The target is a subtilisin inhibitor-like protein from Nocardia.

Target sequence: MTATWHRIISSSALLGLATAAAIATAGSAAAEPRDCVLDRSPTGATGFCPGGDGYFTVEADCIGVFVTRGGIGFGPYRQSSQRHAYAGPHPEMDATQTHPRAECNEFITGHFGIATDARLYETFR

Starting nanobody, numbered sequentially along the chain: QLQLQESGPGLVKPSETLSLTCTVSGGSVDDFNYYWGWIRQPPGKGLEWIGHIYVFSNILYNPSLENRVTISVDTSKNQFSLKLSSVTAADTAVYYCARGPPGSFDDFHRGQGTLVTVSS

Here is the predicted structure of the unmutated complex.
């Protein structure tokens, strides 16, 4: 399983150093989320990327019970944050736009579990 | 062994809805190990993710398209679909359905692609 969180942190650091030393061509044509943190809890994780630009999401590996249209499942399942979040300084945005959470224990959608792992990754550029 | 096959009209009139279906064989759309999604490549441009879904979870749409796009899954037919409303010439592209592992948009398996042209 490839940990996008690990890759994003590495890419942000390397890209930040590289773009700072790069030849001045196009502006920030490939800005990425930077300075990302992932705050884990027993049932999920919440992400935040105060630096950079672009979009990111949080994803959790879960174990427990999930209810679907086809019945009830038991075992591992995955959850993601409900929408993409914005990287960079956005003091006028609220937490639902800047601090995405993947929640394994999401009763309205029929998910009842705990988090076994989580990750943060860049989406949609 | 996995095969993803796009199907749908190759010509769509402006302002109408582009509708595509991906038929999955050699795998199952309800496999929790994978996301399923749609990518497009406009002529002469790079790949652009449209959105993706884990079955039994949330759908994530590209923010630039989210008010015009719907992705749905039909587990009984082992298919998933794309609808993109109010199309313009800018939506002309090769459309691919795809399957990938969690946490990565660069390690994915895609279909052959289908060209959709938006033209009067």
């Amino acid at each position: 399983m490839t940990a996008t969180w690990h890759r994003i942190i590495s890419s942000s650091a390397l890209l930040g150093l590289a773009t700072a030393a790069a030849i001045a061509t196009a502006g920030s044509a490939a800005a990425e989320p930077r300075d990302c943190v992932l705050d884990r809890s027993p049932t999920g994780a919440t992400g935040f990327c105060p630096g950079g630009d672009g979009y990111f999401t949080v994803e959790a590996d879960c174990i427990g019970v999930f209810v679907t249209r086809g019945g009830i499942g038991f075992g591992p399942y995955r959850q993601s944050s409900q929408r993409h979040a914005y990287a960079g300084p956005h003091p006028e945005m609220d937490a639902t736009q800047t601090h995405p959470r993947a929640e394994c224990n999401e009763f309205i959608t029929g998910h009842f579990g705990i988090a076994t792992d989580a990750r943060l990754y860049e989406t949609f550029r | 062994q996995l095969q993803l096959q796009e199907s749908g009209p190759g010509l769509v009139k402006p302002s109408e809805t582009l509708s595509l279906t991906c038929t999955v064989s050699g795998g199952s759309v309800d496999d929790f190990n994978y996301y399923w999604g749609w990518i497009r490549q406009p002529p002469g441009k790079g790949l652009e993710w449209i959105g993706h879904i884990y079955v039994f979870s949330n759908i994530l749409y590209n923010p630039s398209l989210e008010n015009r796009v719907t992705i749905s899954v039909d587990t009984s037919k082992n298919q998933f679909s794309l609808k993109l409303s109010s199309v313009t010439a800018a939506d002309t592209a090769v459309y691919y359905c795809a399957r990938g592992p969690p946490g990565s948009f660069d390690d994915f398996h895609r279909g052959q692609g289908t060209l959709v042209t938006v033209s009067s």

Every structure and every effect on binding described here is predicted by computation, not measured.

## Variant 1: F32W

F32W enlarges a CDR1 ring that rests against target P76, Y77 and R78, while the residue's backbone hydrogen-bonds to R78. The modelled interface improves, and this variant becomes the incumbent, the design on which the next edit is made. Tryptophan keeps the same partners, so its broader ring probably covers the patch more fully.

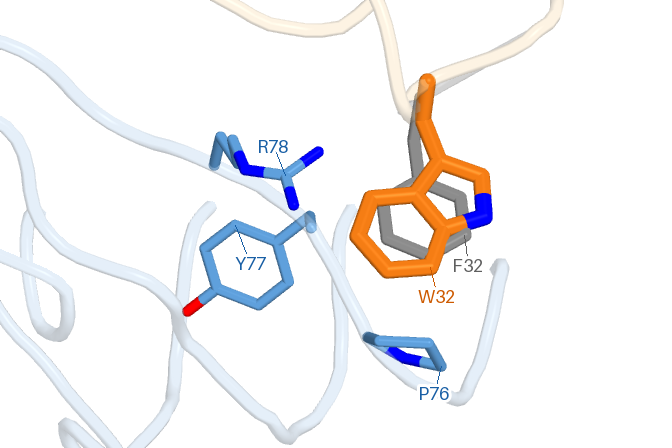
F32W beside target P76, Y77 and R78, with the old side chain gray, the new one orange and target residues blue. Each close-up shows one of several predicted models, with close polar atoms joined by dashes; only those that persist from model to model count as bonds in the text.

## Variant 2: P102E

In CDR3, P102E replaces a proline lying against target R78. The variant ranks lower. It cannot be placed reliably on the target, so contacts offer no explanation, though proline's rigidity may help shape the loop.

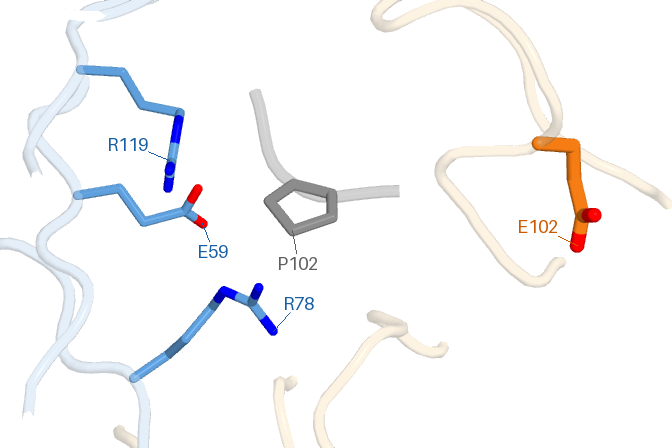
P102E laid onto the earlier design's pose, with target E59, R78 and R119.

## Variant 3: S57G

S57G removes the side chain of a CDR2 serine that hydrogen-bonds to target Q79 and the backbone of R78. The edit is predicted to be helpful and is carried forward. Glycine only grazes target R78, Q79 and H111, but binder N33 gains a backbone hydrogen bond to R78. A smaller, more flexible residue may let the neighboring loops settle better.

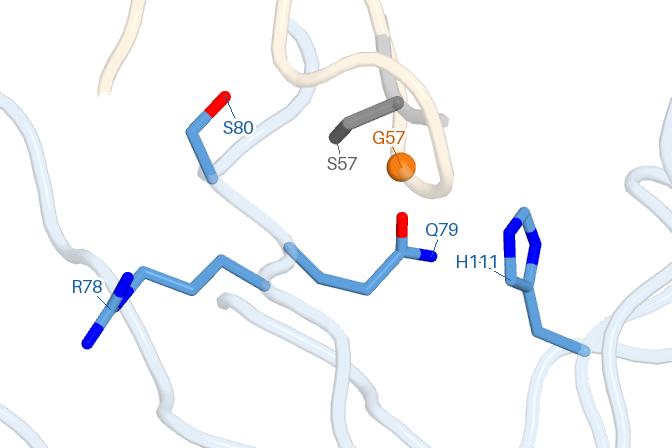
S57G with target R78, Q79, S80 and H111.

## Variant 4: G103D

G103D adds an acidic side chain in CDR3, where glycine's backbone hydrogen-bonds to target E59. The modelled interaction gets weaker. Aspartate preserves that bond and meets target R119, but its bulk, or its charge so close to E59, may cost more than the contact returns.

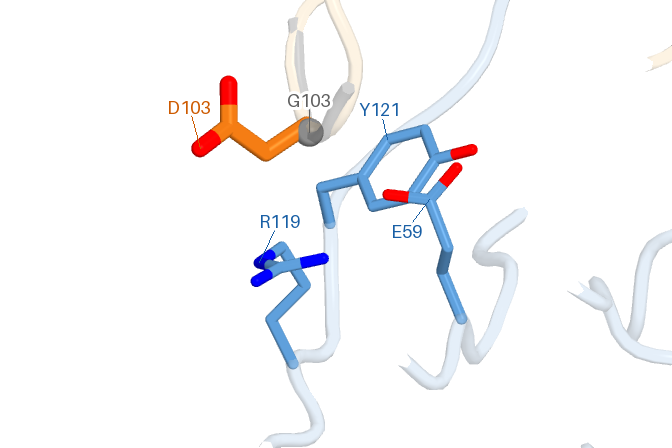
G103D with target E59, R119 and Y121.

## Variant 5: N58Y

N58Y puts a large ring in place of a CDR2 asparagine that nestles against target Q79 and S80 and hydrogen-bonds to both. The modelled interface deteriorates sharply. No dependable binding arrangement emerges; tyrosine plausibly cannot reproduce asparagine's compact polar fit along this strand.

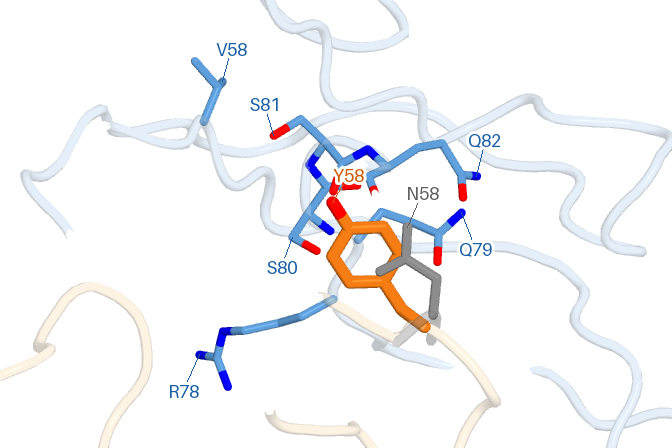
N58Y laid onto the earlier design's pose, with target residues including Q79, S80 and Q82.

## Variant 6: Y61K and P102G

Y61K changes a CDR2 tyrosine that brushes target H84, and P102G removes the proline against target R78. Together they rank lower than the incumbent.

The binder shifts, leaving its K61 in faint contact with target Q82 and its G102 with target H6, E59 and Y121. Binder L60, N62 and P63 find new contacts, but the losses include W32's backbone bond to target R78. Neither edit can be blamed alone, although both variants lacking P102 fare worse.

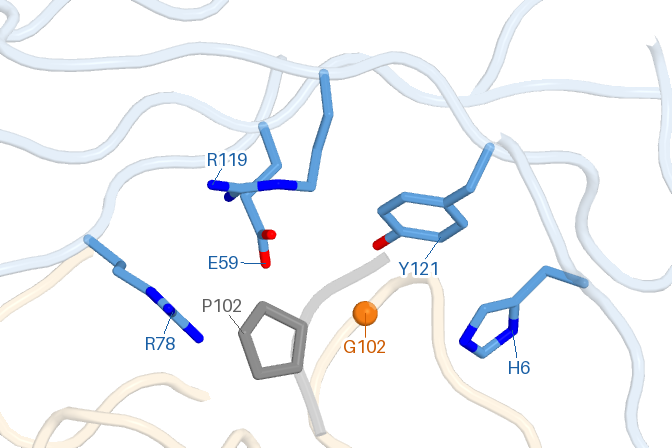
P102G with target H6, E59, R78, R119 and Y121.

## Variant 7: G57H

G57H introduces a ring where glycine skims target R78, Q79 and H111. This is predicted to be very harmful, and the binder's placement becomes uncertain. With glycine also ahead of serine, the likely lesson is that this position has little room or needs glycine's backbone freedom.

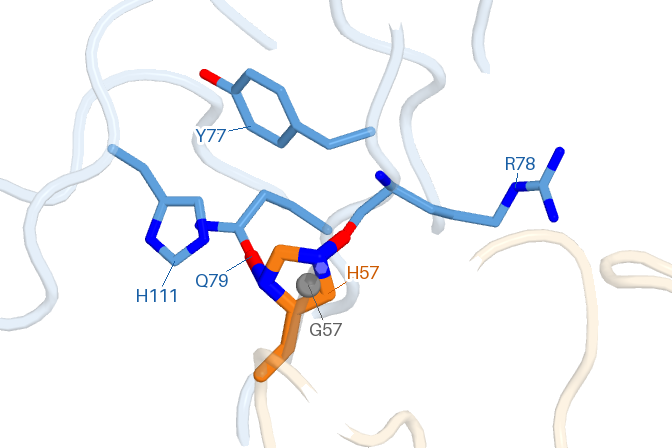
G57H with target Y77, R78, Q79 and H111.

## Variant 8: G103F

G103F places a bulky hydrophobic group on the residue whose backbone bonds to target E59. The variant ranks far lower. The binder moves and that bond disappears; phenylalanine only brushes target D61, R78 and R119, while binder F105 reaches target H6. Since both an acid and an aromatic lose to glycine, space or backbone geometry probably limits this position.

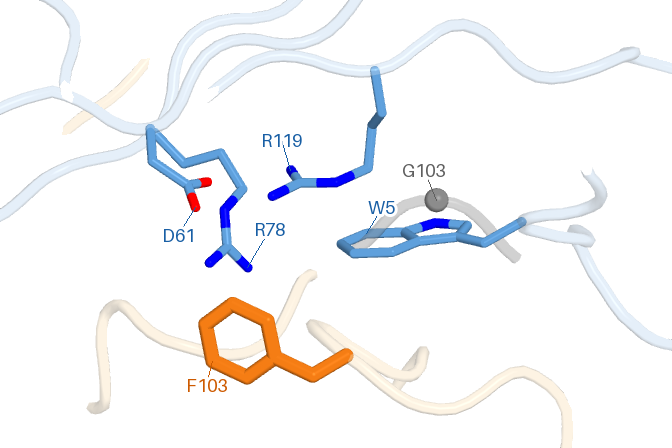
G103F with the old binder laid onto the new pose, showing target W5, D61, R78 and R119.

## Variant 9: F56P

F56P replaces a CDR2 phenylalanine that leans on target F66 and T68 and makes a backbone hydrogen bond to target H111. The modelled interaction gets much weaker, with no trustworthy placement of the binder. Proline removes the aromatic ring, lacks an amide hydrogen and constrains the backbone, and any of these could matter.

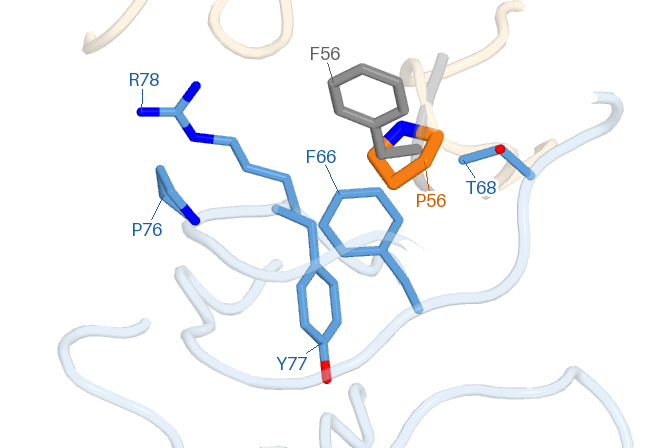
F56P laid onto the earlier design's pose, with target F66, T68, P76, Y77 and R78.

## Variant 10: Y54R and F105W

Y54R replaces a CDR2 tyrosine that hydrogen-bonds to target E59 and lies against both it and R78. F105W enlarges a CDR3 ring touching target Y121, T123 and F124. The pair is predicted to be strongly harmful, and neither new side chain can be located with confidence. Arginine might be repelled by target R78, or tryptophan might crowd its site, but the effects cannot be separated.

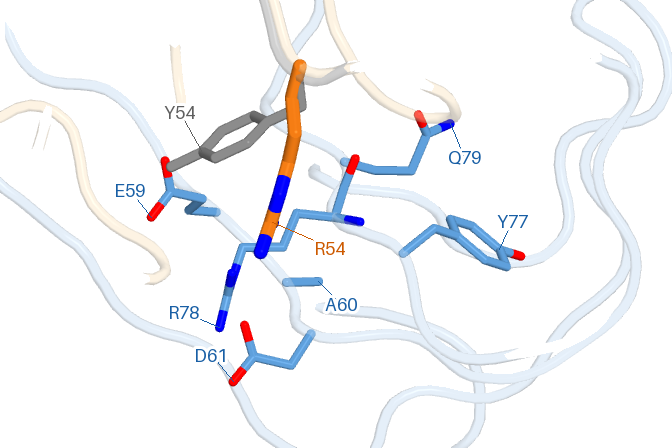
Y54R laid onto the earlier design's pose, with target residues including E59, D61 and R78.

## Variant 11: F105Y

F105Y adds a hydroxyl to the same ring beside target Y121, T123 and F124. This variant ranks higher and becomes the incumbent.

Tyrosine keeps target T123 and F124 and trades Y121 for H84. Elsewhere, binder H52 gains a hydrogen bond to target S80 as binder N58 loses one, and binder D106 meets target W5. The hydroxyl has no evident hydrogen-bond partner on the target, so the benefit may come from reseating the ring and its neighbors.

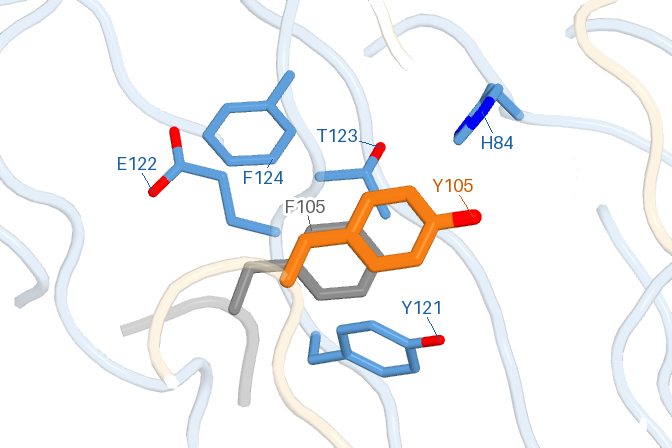
F105Y with target H84, Y121, E122, T123 and F124.

## Variant 12: S104D and Y105E

S104D and Y105E put adjacent acids in CDR3, where serine lightly touches target Y121 and tyrosine sits against target H84, T123 and F124. The modelled interface deteriorates greatly. In the shifted complex, binder D104 has no consistent partner and E105 lies against target T4. Lost aromatic packing is a plausible cause, though added negative charge from either edit could contribute.

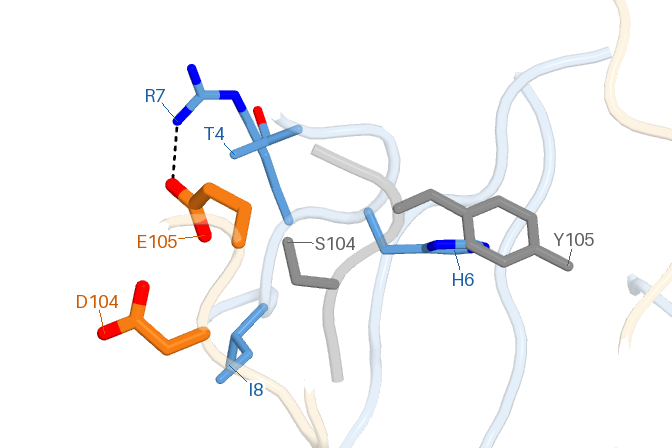
Y105E and S104D with the old binder laid onto the new pose, showing target T4, H6, R7 and I8.

## Variant 13: F56Y and D106R

F56Y modifies the residue that now contacts target F66 and bonds through its backbone to H111. D106R reverses the charge of a CDR3 residue resting on target W5. The modelled interaction gets stronger, and both edits enter the incumbent.

Binder Y56 retains the contacts of phenylalanine, while R106 forms a salt bridge with target E122. That charge pair is the more visible explanation, but neither edit is tested alone.

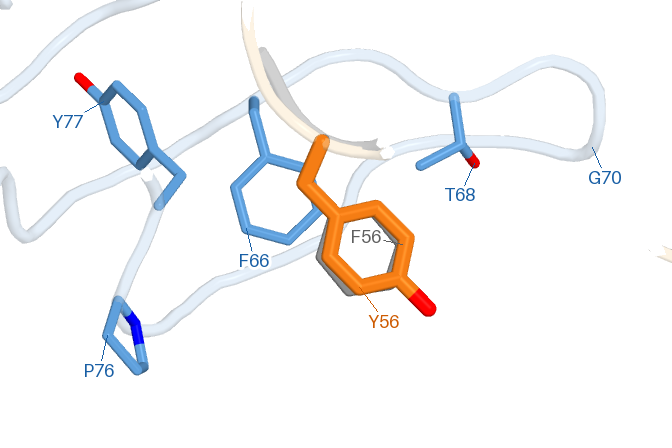
F56Y with target F66, T68, G70, P76 and Y77.

## Variant 14: N58Q

N58Q lengthens an asparagine that now hydrogen-bonds to target Q79, E106 and the backbone of S80. The variant ranks far below the incumbent. Glutamine holds on to Q79 but exchanges S80 and E106 for target T109, and binder N33 loses its bond to target R78. Taken with N58Y, this suggests that the site needs asparagine's short reach, which even a similar amide cannot match.

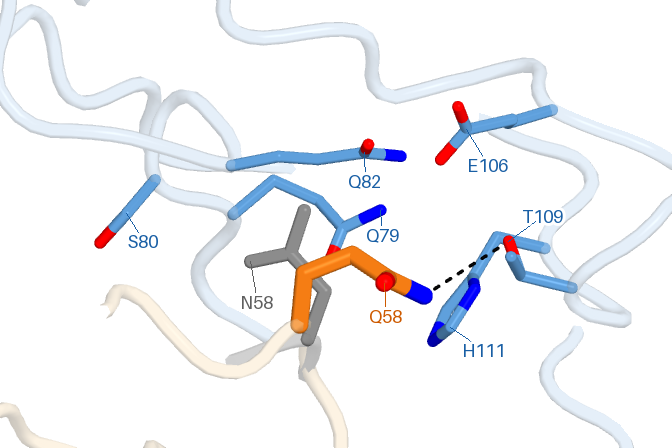
N58Q with target Q79, S80, Q82, E106, T109 and H111.

## Variant 15: Y105F

Y105F removes the hydroxyl from the ring against target H84, T123 and F124. The edit is predicted to be harmful, so tyrosine stays. Phenylalanine gives up target H84 and returns to Y121, mirroring variant 11 and supporting the inference that tyrosine seats the ring better.

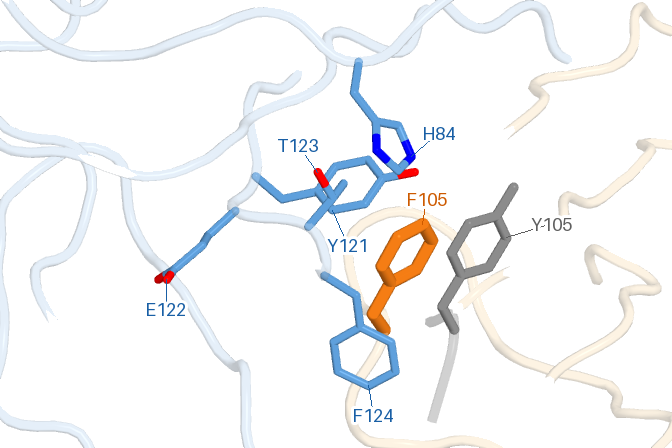
Y105F with target H84, Y121, E122, T123 and F124.

## The final design

The best design overall is variant 13, which carries F32W, F56Y, S57G, F105Y and D106R. It ranks far higher than the start, and its interface is predicted with confidence.

Final sequence: QLQLQESGPGLVKPSETLSLTCTVSGGSVDDWNYYWGWIRQPPGKGLEWIGHIYVYGNILYNPSLENRVTISVDTSKNQFSLKLSSVTAADTAVYYCARGPPGSYRDFHRGQGTLVTVSS

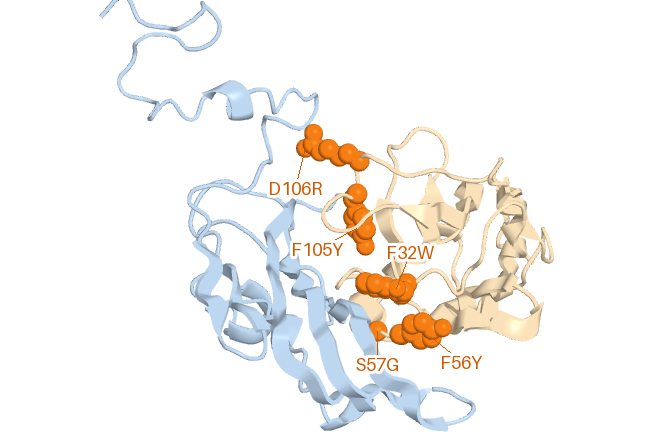
The whole final complex, with the target pale blue, the binder pale orange and side chains that differ from the start as orange spheres.

## What the target wants

The predictions favor aromatic binder residues spread across the target's strands: tryptophan at 32 on target P76 to R78, tyrosine or phenylalanine at 56 on target F66, and tyrosine at 105 on target H84, T123 and F124. Binder Y54 supplies both packing and a hydrogen bond at target E59, though its contribution is never isolated.

Between these rings, they favor compact binder residues: glycine at 57 and 103, asparagine at 58 along target Q79 and S80, and probably proline at 102. Arginine at 106 complements target E122, with support only from a paired edit.

The predictions argue against bulk at binder positions 57 and 103, longer side chains at 58, proline at 56, and acids at 102, at 103, or at 104 and 105 together.